# Reshaping an antibody against CmtR, mutation by mutation

The target is CmtR, a bacterial helix-turn-helix transcriptional regulator, and the binder is an antibody Fv.

Target sequence: MQGDNLALKAKLFRGFADPSRLAVLEALKDGARCVSEVVGITGLSQPNVSAHLSCLEDCGLVKKRKKGRYVYYQIANKKVLRLLSQAEEILSEVGEEVYKCTRY

Starting design: VH: QVQLVQSGAEVKKPGASVKVSCKASGYTSTFLLSNWVRQAPGQGLEWMGWINLFLGNTDYAQKVQGRVTMTADTSTSTAYMDLRSLRSDDTAVYYCARPMASPGTPLIFVWGQGTTVTVSS VL: DIVMTQTPLSLSVTPGQPASISCKSSQSLLDEDGRTFLYWYLQKPGQPPQLLIYEVSNRESGVPDRFSGSGSGTDFTLKISRVEAEDVGIYYCMQYLYGRMTFGQGTKVEIK

This is the structural model for those sequences.
């Protein structure tokens, strides 16, 4: 159980380590968006955004909703938002050191 | 309440370069793109390009391709536009504009106050 | 790039009378999600553009209801039902399909 928890935790953090995927998550931080809005906020191509949203949905980090003819995505729960917020708080303290780090 | 604050006016000679900054203040967690738009005296608005502050990728208008470099400092939410080899027809007000959407609202843009760049011999 | 063409480029309007500005795009602005990112701005001297209408027909907060937008595909219209002195300035349409802004040439609205 604990070994599986550590492996899953590592896998979760590897999923967040993609800068384009993080940009998609940042675009969803303030609410639900359709693909075109995420494209407009991030500058990523539509196929790229669609692939990241599909991956995030498959992992349970975002959810897809239909409202009439519109399809939109939102962050699946507030815990994901808090994780992103906490990462920013950590970086406010150690961002320089992280930037300079060359070991990974 | 979100504001984009730009650097002050610049006077340059032909052949010089100028670097304009655009910093977000207030709540800013979702500003990923910064567009740059300029307006020559008595003329319309002309898009110059954008930078993604987080990813660092860019898309430049063809008219300024090769003379412009856009950079960013993510830690301060500041975008920079560096225009080189200035000509008199680069005299303009330079604006930054960033896409932003509130929950349940569509995409809109926040605009900076503008930076006047004058290129004269 | 998508070319935006405004007509007329200049309007002189008697106070209290209607005004209409046309904006045409070189290609359809309807995206794959059924959205149309077409905006109308008013620019007063020495100021950045001020948003009036987003997504074709939606008024921004604080914009008087005498302003209305309409259109689809390639043809868009801004109407002012009764022009007031504070409406003087240059009006721009702007599109944001696929992340590249392009603007109409502007329409200068004056009171005669």

All structures and outcomes here are computed, and none has been confirmed by experiment. Residues are numbered sequentially along each chain.

At the start, heavy-chain F54 and L55 lie against the target helix carrying P19 and A23. Heavy-chain L33, W50 and N52 surround target I41 to G43, where another helix ends, while CDR-H3 reaches target D30 and R33. Light-chain D31 and D33 hydrogen-bond to target S36, and light-chain R35 forms a salt bridge with target E37.

## Round 1: What does heavy-chain L33T + S102Y do?

Prediction: The modelled interface deteriorates sharply, and no reliable pose emerges. Heavy-chain L33 rests on target I41 and T42, while heavy-chain S102 only grazes the surface. Threonine may cover that patch too thinly, or tyrosine may crowd its neighbours.

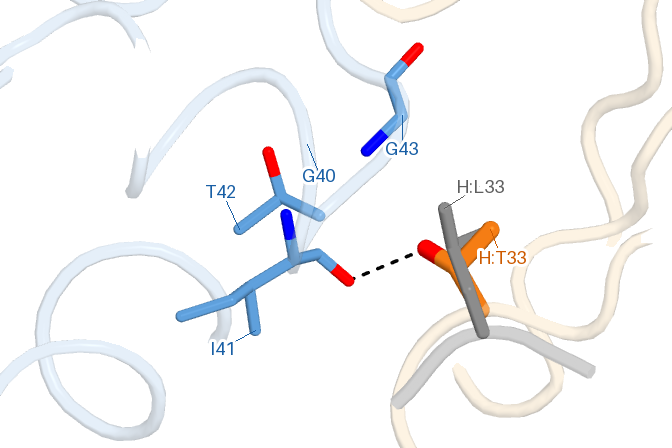
Heavy-chain L33T near target G40 to G43, with the old side chain gray, the new one orange and target residues blue. Only one of the repeated predictions is pictured each time, with dashes for its possible hydrogen bonds; the text follows the consensus of the predictions, so the two can differ.

## Round 2: How does heavy-chain Y27F + S102D fare?

Prediction: It underperforms the start in silico, with an uncertain pose. Heavy-chain Y27 has no stable target contact to lose. The new aspartate might be repelled by nearby target D30, although target R33 is also close, so the cause is unclear.

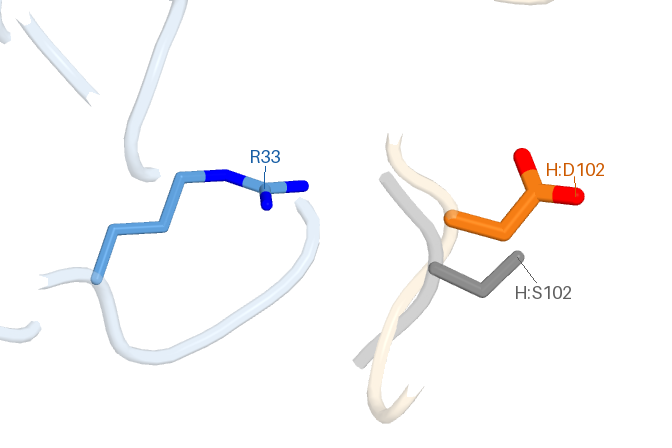
Heavy-chain S102D beside target R33.

## Round 3: What follows from heavy-chain N52T + F54I?

Prediction: The modelled interface deteriorates severely, and the antibody cannot be placed with confidence. Heavy-chain N52 normally hydrogen-bonds to the target T42 backbone, and heavy-chain F54 covers target P19, L22 and A23. The shorter, branched replacements plausibly lack the reach.

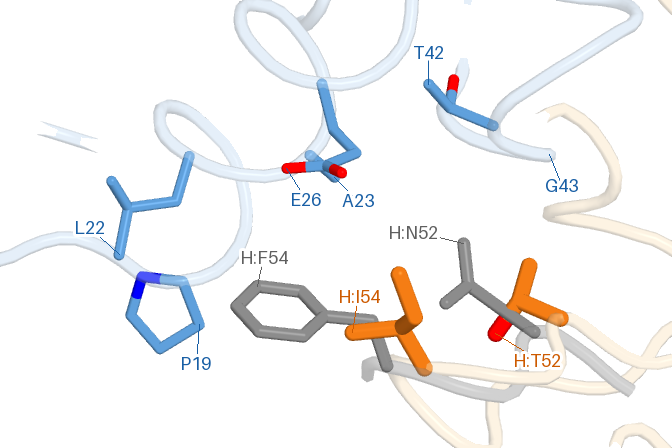
Heavy-chain N52T + F54I with target P19, L22, A23 and T42.

## Round 4: What about heavy-chain F31N + A101P with light-chain E32D + D33N?

Prediction: The modelled interface improves, and all four mutations carry forward. Heavy-chain N31 hydrogen-bonds to the target A23 backbone, where phenylalanine had no lasting contact. Light-chain D32 turns a glancing contact with target Q46 into a hydrogen bond. Light-chain N33 leaves target C34 and S36 for Y70 and V71, bonding to the latter's backbone.

Heavy-chain P101 gives up alanine's backbone bond to target R33. The new polar contacts may outweigh the losses, but no single mutation can take the credit.

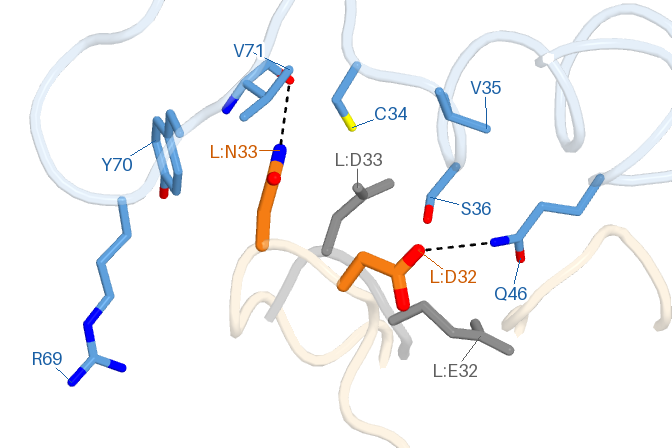
Light-chain E32D + D33N among target S36, Q46, Y70 and V71.

## Round 5: How does heavy-chain N31K + N52Q with light-chain R35V + Y98N compare?

Prediction: In silico, it greatly underperforms the best design so far, yielding no dependable pose. The original asparagines bond to the target backbone at A23 and T42, the arginine pairs with target E37, and the tyrosine bonds to target Q46. Disturbing all these polar links at once is probably too much.

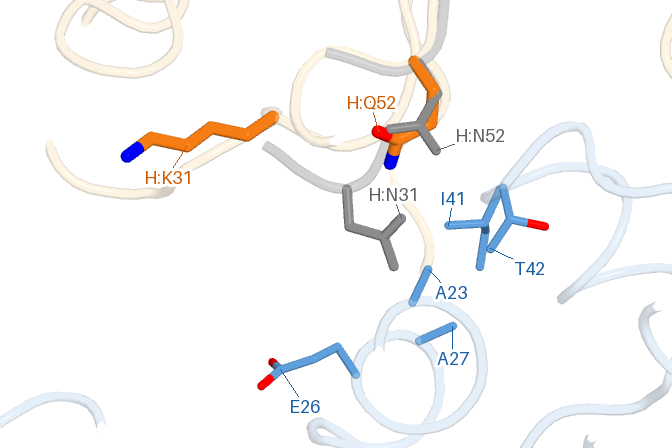
Heavy-chain N31K + N52Q, laid onto the earlier design's pose, near target A23 and T42.

## Round 6: What happens with light-chain N33D + R35K?

Prediction: The modelled interface deteriorates. Light-chain D33 trades target Y70 and V71 for C34 to S36, and the lysine keeps the salt bridge to target E37. The cost may lie farther away, as heavy-chain N31 loses target A23 and heavy-chain L33 loses target G40.

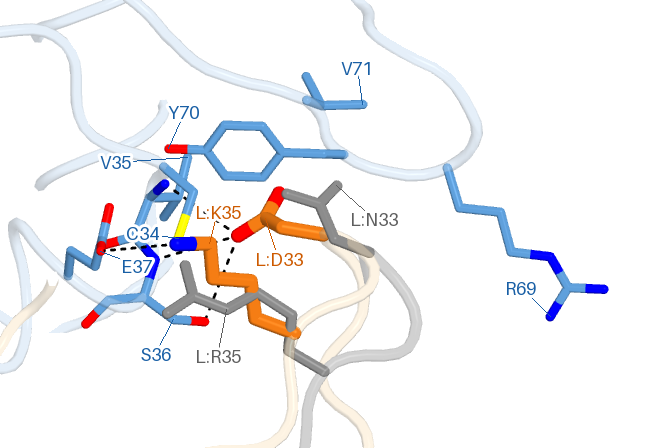
Light-chain N33D + R35K around target S36, E37 and V71.

## Round 7: Where does heavy-chain T28Y + L107K lead?

Prediction: The pair underperforms in silico. Heavy-chain position 28 stays out of steady contact, and the lysine, like the leucine before it, only brushes the target. Its charge may unsettle the surroundings: heavy-chain L33 loses its backbone bond with target I41, and light-chain R35 slips off target C34 and Y70.

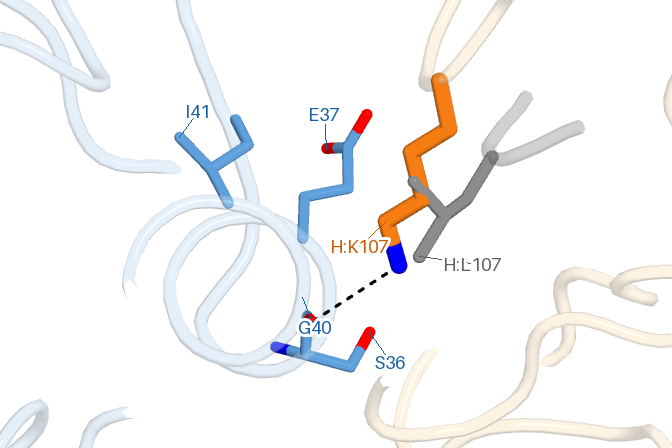
Heavy-chain L107K near target S36, E37, G40 and I41.

## Round 8: What is the effect of heavy-chain L55D + P103N?

Prediction: The modelled interface deteriorates steeply, leaving no trustworthy pose. Heavy-chain L55 sits on target P19, A23 and L44, a nonpolar patch where burying aspartate is likely costly. Replacing the proline, which leans on target D30, may also loosen CDR-H3.

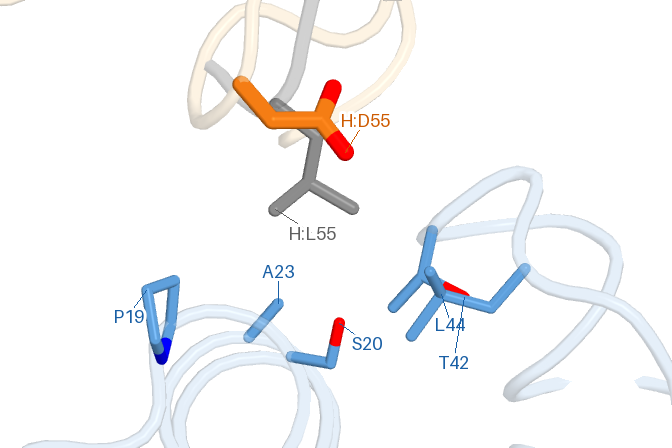
Heavy-chain L55D with target P19, A23 and L44.

## Round 9: How does light-chain N33W + Y98T turn out?

Prediction: This variant underperforms in silico. Tryptophan touches target V35, Q46 and V71 but drops asparagine's bond to the V71 backbone. Threonine loses tyrosine's contacts with target V39 and Q46, and heavy-chain N31 lets go of target A23. The added bulk apparently cannot repay the missing hydrogen bonds.

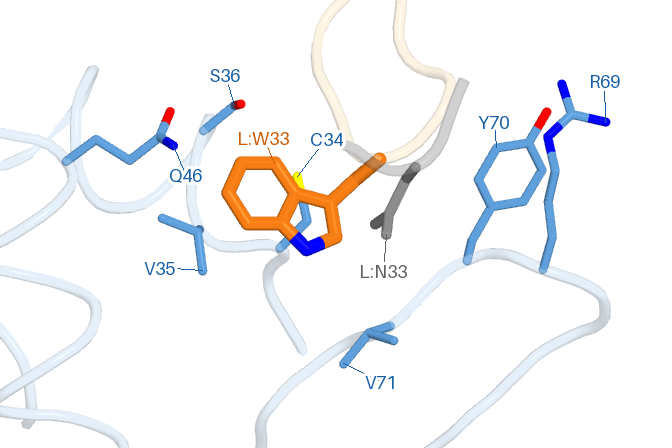
Light-chain N33W beside target V35, Q46 and V71.

## Round 10: What comes of heavy-chain N31H with light-chain D31T + N33D + R35K?

Prediction: The modelled interface holds roughly level, so the round 4 design stays. Histidine loses the bond to target A23, and threonine the bond to target S36. Light-chain D33 bonds to that serine instead of target V71, and lysine preserves the salt bridge. The contacts do not explain why this fares better than round 6.

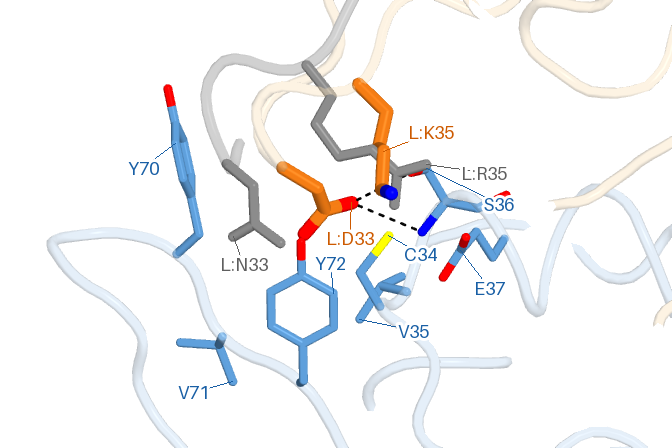
Light-chain N33D + R35K with target C34, S36, E37 and Y72.

## Round 11: What does heavy-chain L33S + P101L + P103N + L107D change?

Prediction: It underperforms by a wide margin in silico, and its placement is unresolved. Serine is probably too small to cover target G40 to G43 as leucine does. CDR-H3 also loses two stiffening prolines and gains a negative charge near target E37, either of which could contribute.

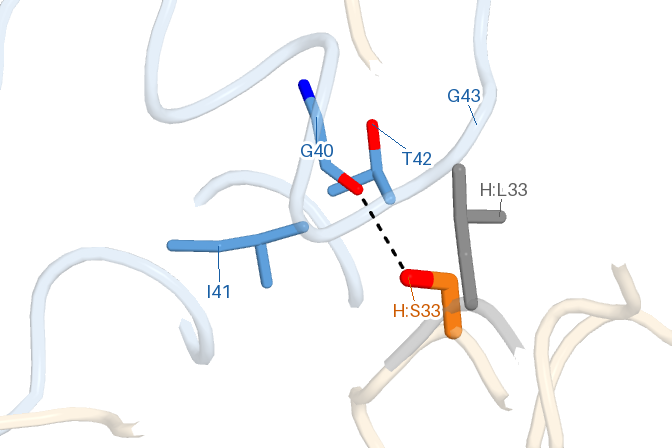
Heavy-chain L33S at target G40 to G43.

## Round 12: How does heavy-chain L33Q + G104V perform?

Prediction: The modelled interface deteriorates. Glutamine keeps the backbone bond with target I41 and adds a bond to the G40 backbone, but its close packing shrinks to target G43 alone. The valine finds no steady partner. Lost nonpolar coverage or lost glycine flexibility could be responsible.

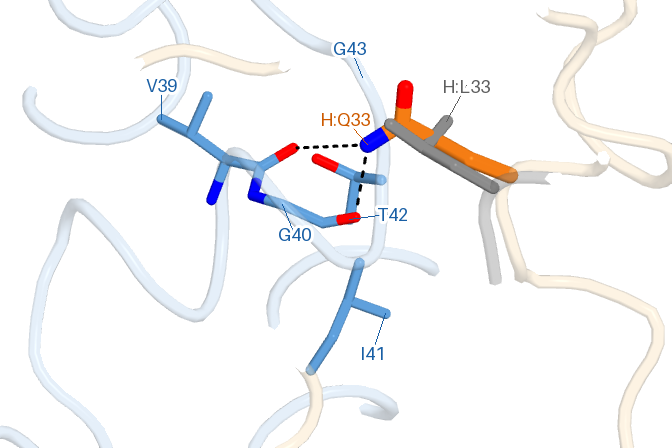
Heavy-chain L33Q alongside target V39 to G43.

## Round 13: What results from heavy-chain N31R + L55Y?

Prediction: The modelled interface deteriorates heavily, with no convincing pose. Both original residues touch target A23, the asparagine through a hydrogen bond to its backbone. Two larger side chains may overcrowd this helix face.

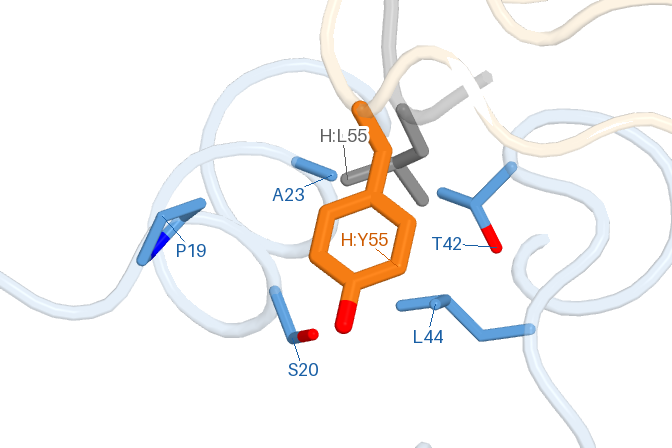
Heavy-chain L55Y near target P19, A23 and L44.

## Round 14: What about heavy-chain N31F + L55Y with light-chain D31L + N33M?

Prediction: The combination drastically underperforms in silico and settles into no clear pose. Side chains that hydrogen-bond to target A23, S36 and V71 all become nonpolar. Heavy-chain F31 is tolerated in the starting design, which points suspicion toward the recurring tyrosine or the light-chain mutations.

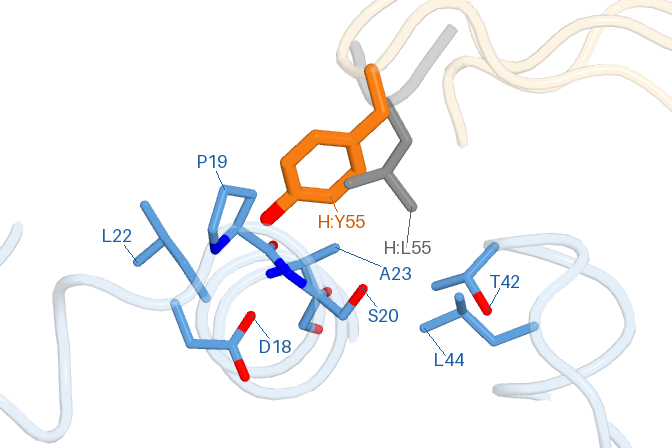
Heavy-chain L55Y, laid onto the earlier design's pose, among target P19, A23 and L44.

## Round 15: How does heavy-chain P99V + S102L compare?

Prediction: It outperforms the best design so far in silico, and both mutations are kept. The valine edges up to target G40 and I41, and heavy-chain P101 now rests on that isoleucine. Heavy-chain L102 hydrogen-bonds to target R33, which serine only skimmed. The bond uses leucine's backbone, suggesting that the gain comes from loop shape.

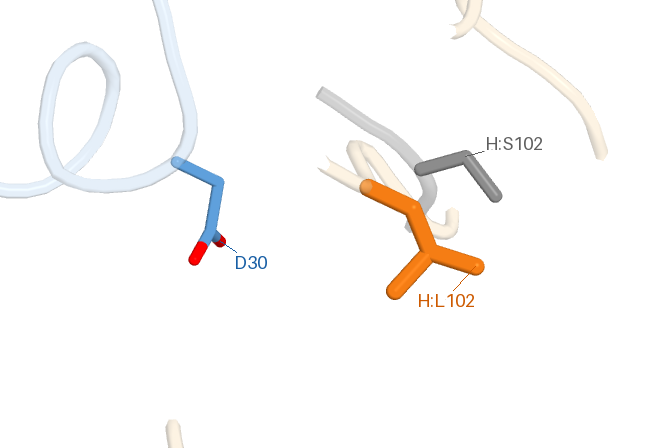
Heavy-chain S102L beside target D30.

## Round 16: What happens with heavy-chain L33Y and light-chain D31N?

Prediction: The modelled interface deteriorates sharply. Tyrosine still covers target G40 to T42 but loses G43 and the backbone bond with I41, perhaps because its ring holds the chains apart. Light-chain N31 lacks aspartate's bond to target S36, and light-chain N33 loses target Y70 and V71. New contacts with target K29 and C34 do not appear to compensate.

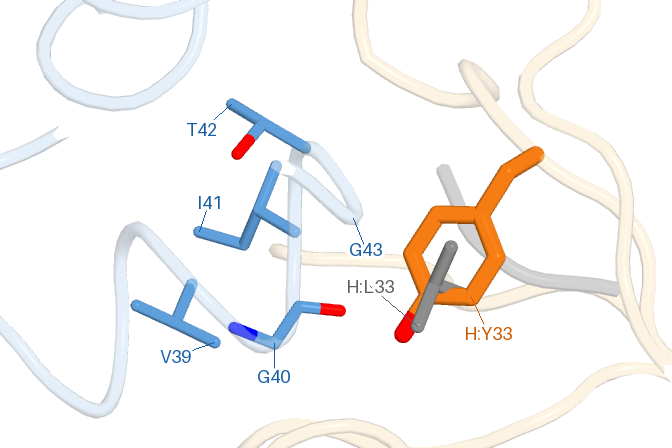
Heavy-chain L33Y against target V39 to G43.

## Round 17: What does heavy-chain P106G with light-chain N33D do?

Prediction: The modelled interface improves, and both mutations are adopted. Glycine, more flexible than proline and carrying a backbone NH, hydrogen-bonds to target E37. Neighbouring heavy-chain T105 switches from target R33 to E37 too, while heavy-chain P103 leaves target D30.

Light-chain D33 returns from target Y70 and V71 to C34 and S36. That reversal accompanies no gain in rounds 6 and 10, hinting that the glycine matters, though neither mutation is tested alone.

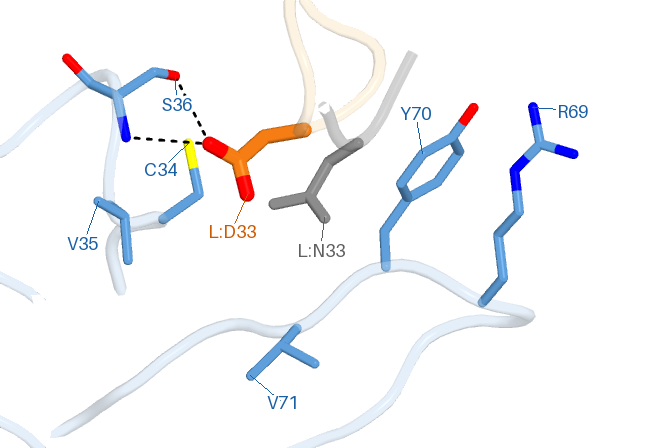
Light-chain N33D among target C34, S36, Y70 and V71.

## The resulting design

Round 17 gives the best design overall: VH: QVQLVQSGAEVKKPGASVKVSCKASGYTSTNLLSNWVRQAPGQGLEWMGWINLFLGNTDYAQKVQGRVTMTADTSTSTAYMDLRSLRSDDTAVYYCARVMPLPGTGLIFVWGQGTTVTVSS VL: DIVMTQTPLSLSVTPGQPASISCKSSQSLLDDDGRTFLYWYLQKPGQPPQLLIYEVSNRESGVPDRFSGSGSGTDFTLKISRVEAEDVGIYYCMQYLYGRMTFGQGTKVEIK

It carries heavy-chain F31N + P99V + A101P + S102L + P106G and light-chain E32D. It far outperforms the start in silico, with a confidently predicted interface.

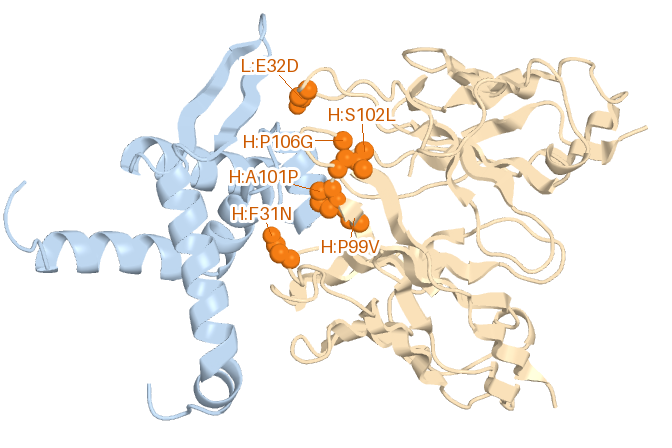
The final complex, with the target pale blue, the binder pale orange and side chains that differ from the start as orange spheres.

## What CmtR wants from a binder

The predictions favor moderately sized nonpolar side chains around target G40 to G43, notably heavy-chain L33, supported by V99, P101 and L107. Heavy-chain F54 and L55 similarly cover target P19 and A23.

Around that core, they favor short polar groups: heavy-chain N31, N52 and N57 for the target backbone, and light-chain aspartates 31 to 33 for target S36 and Q46. Target E37 is met by light-chain R35, heavy-chain T105 and the backbone of heavy-chain G106.

They disfavor polar or bulky replacements for heavy-chain L33 and L55, charge at heavy-chain position 107, and trading hydrogen bonds for bulk. Since every round combines mutations, these preferences remain inferences.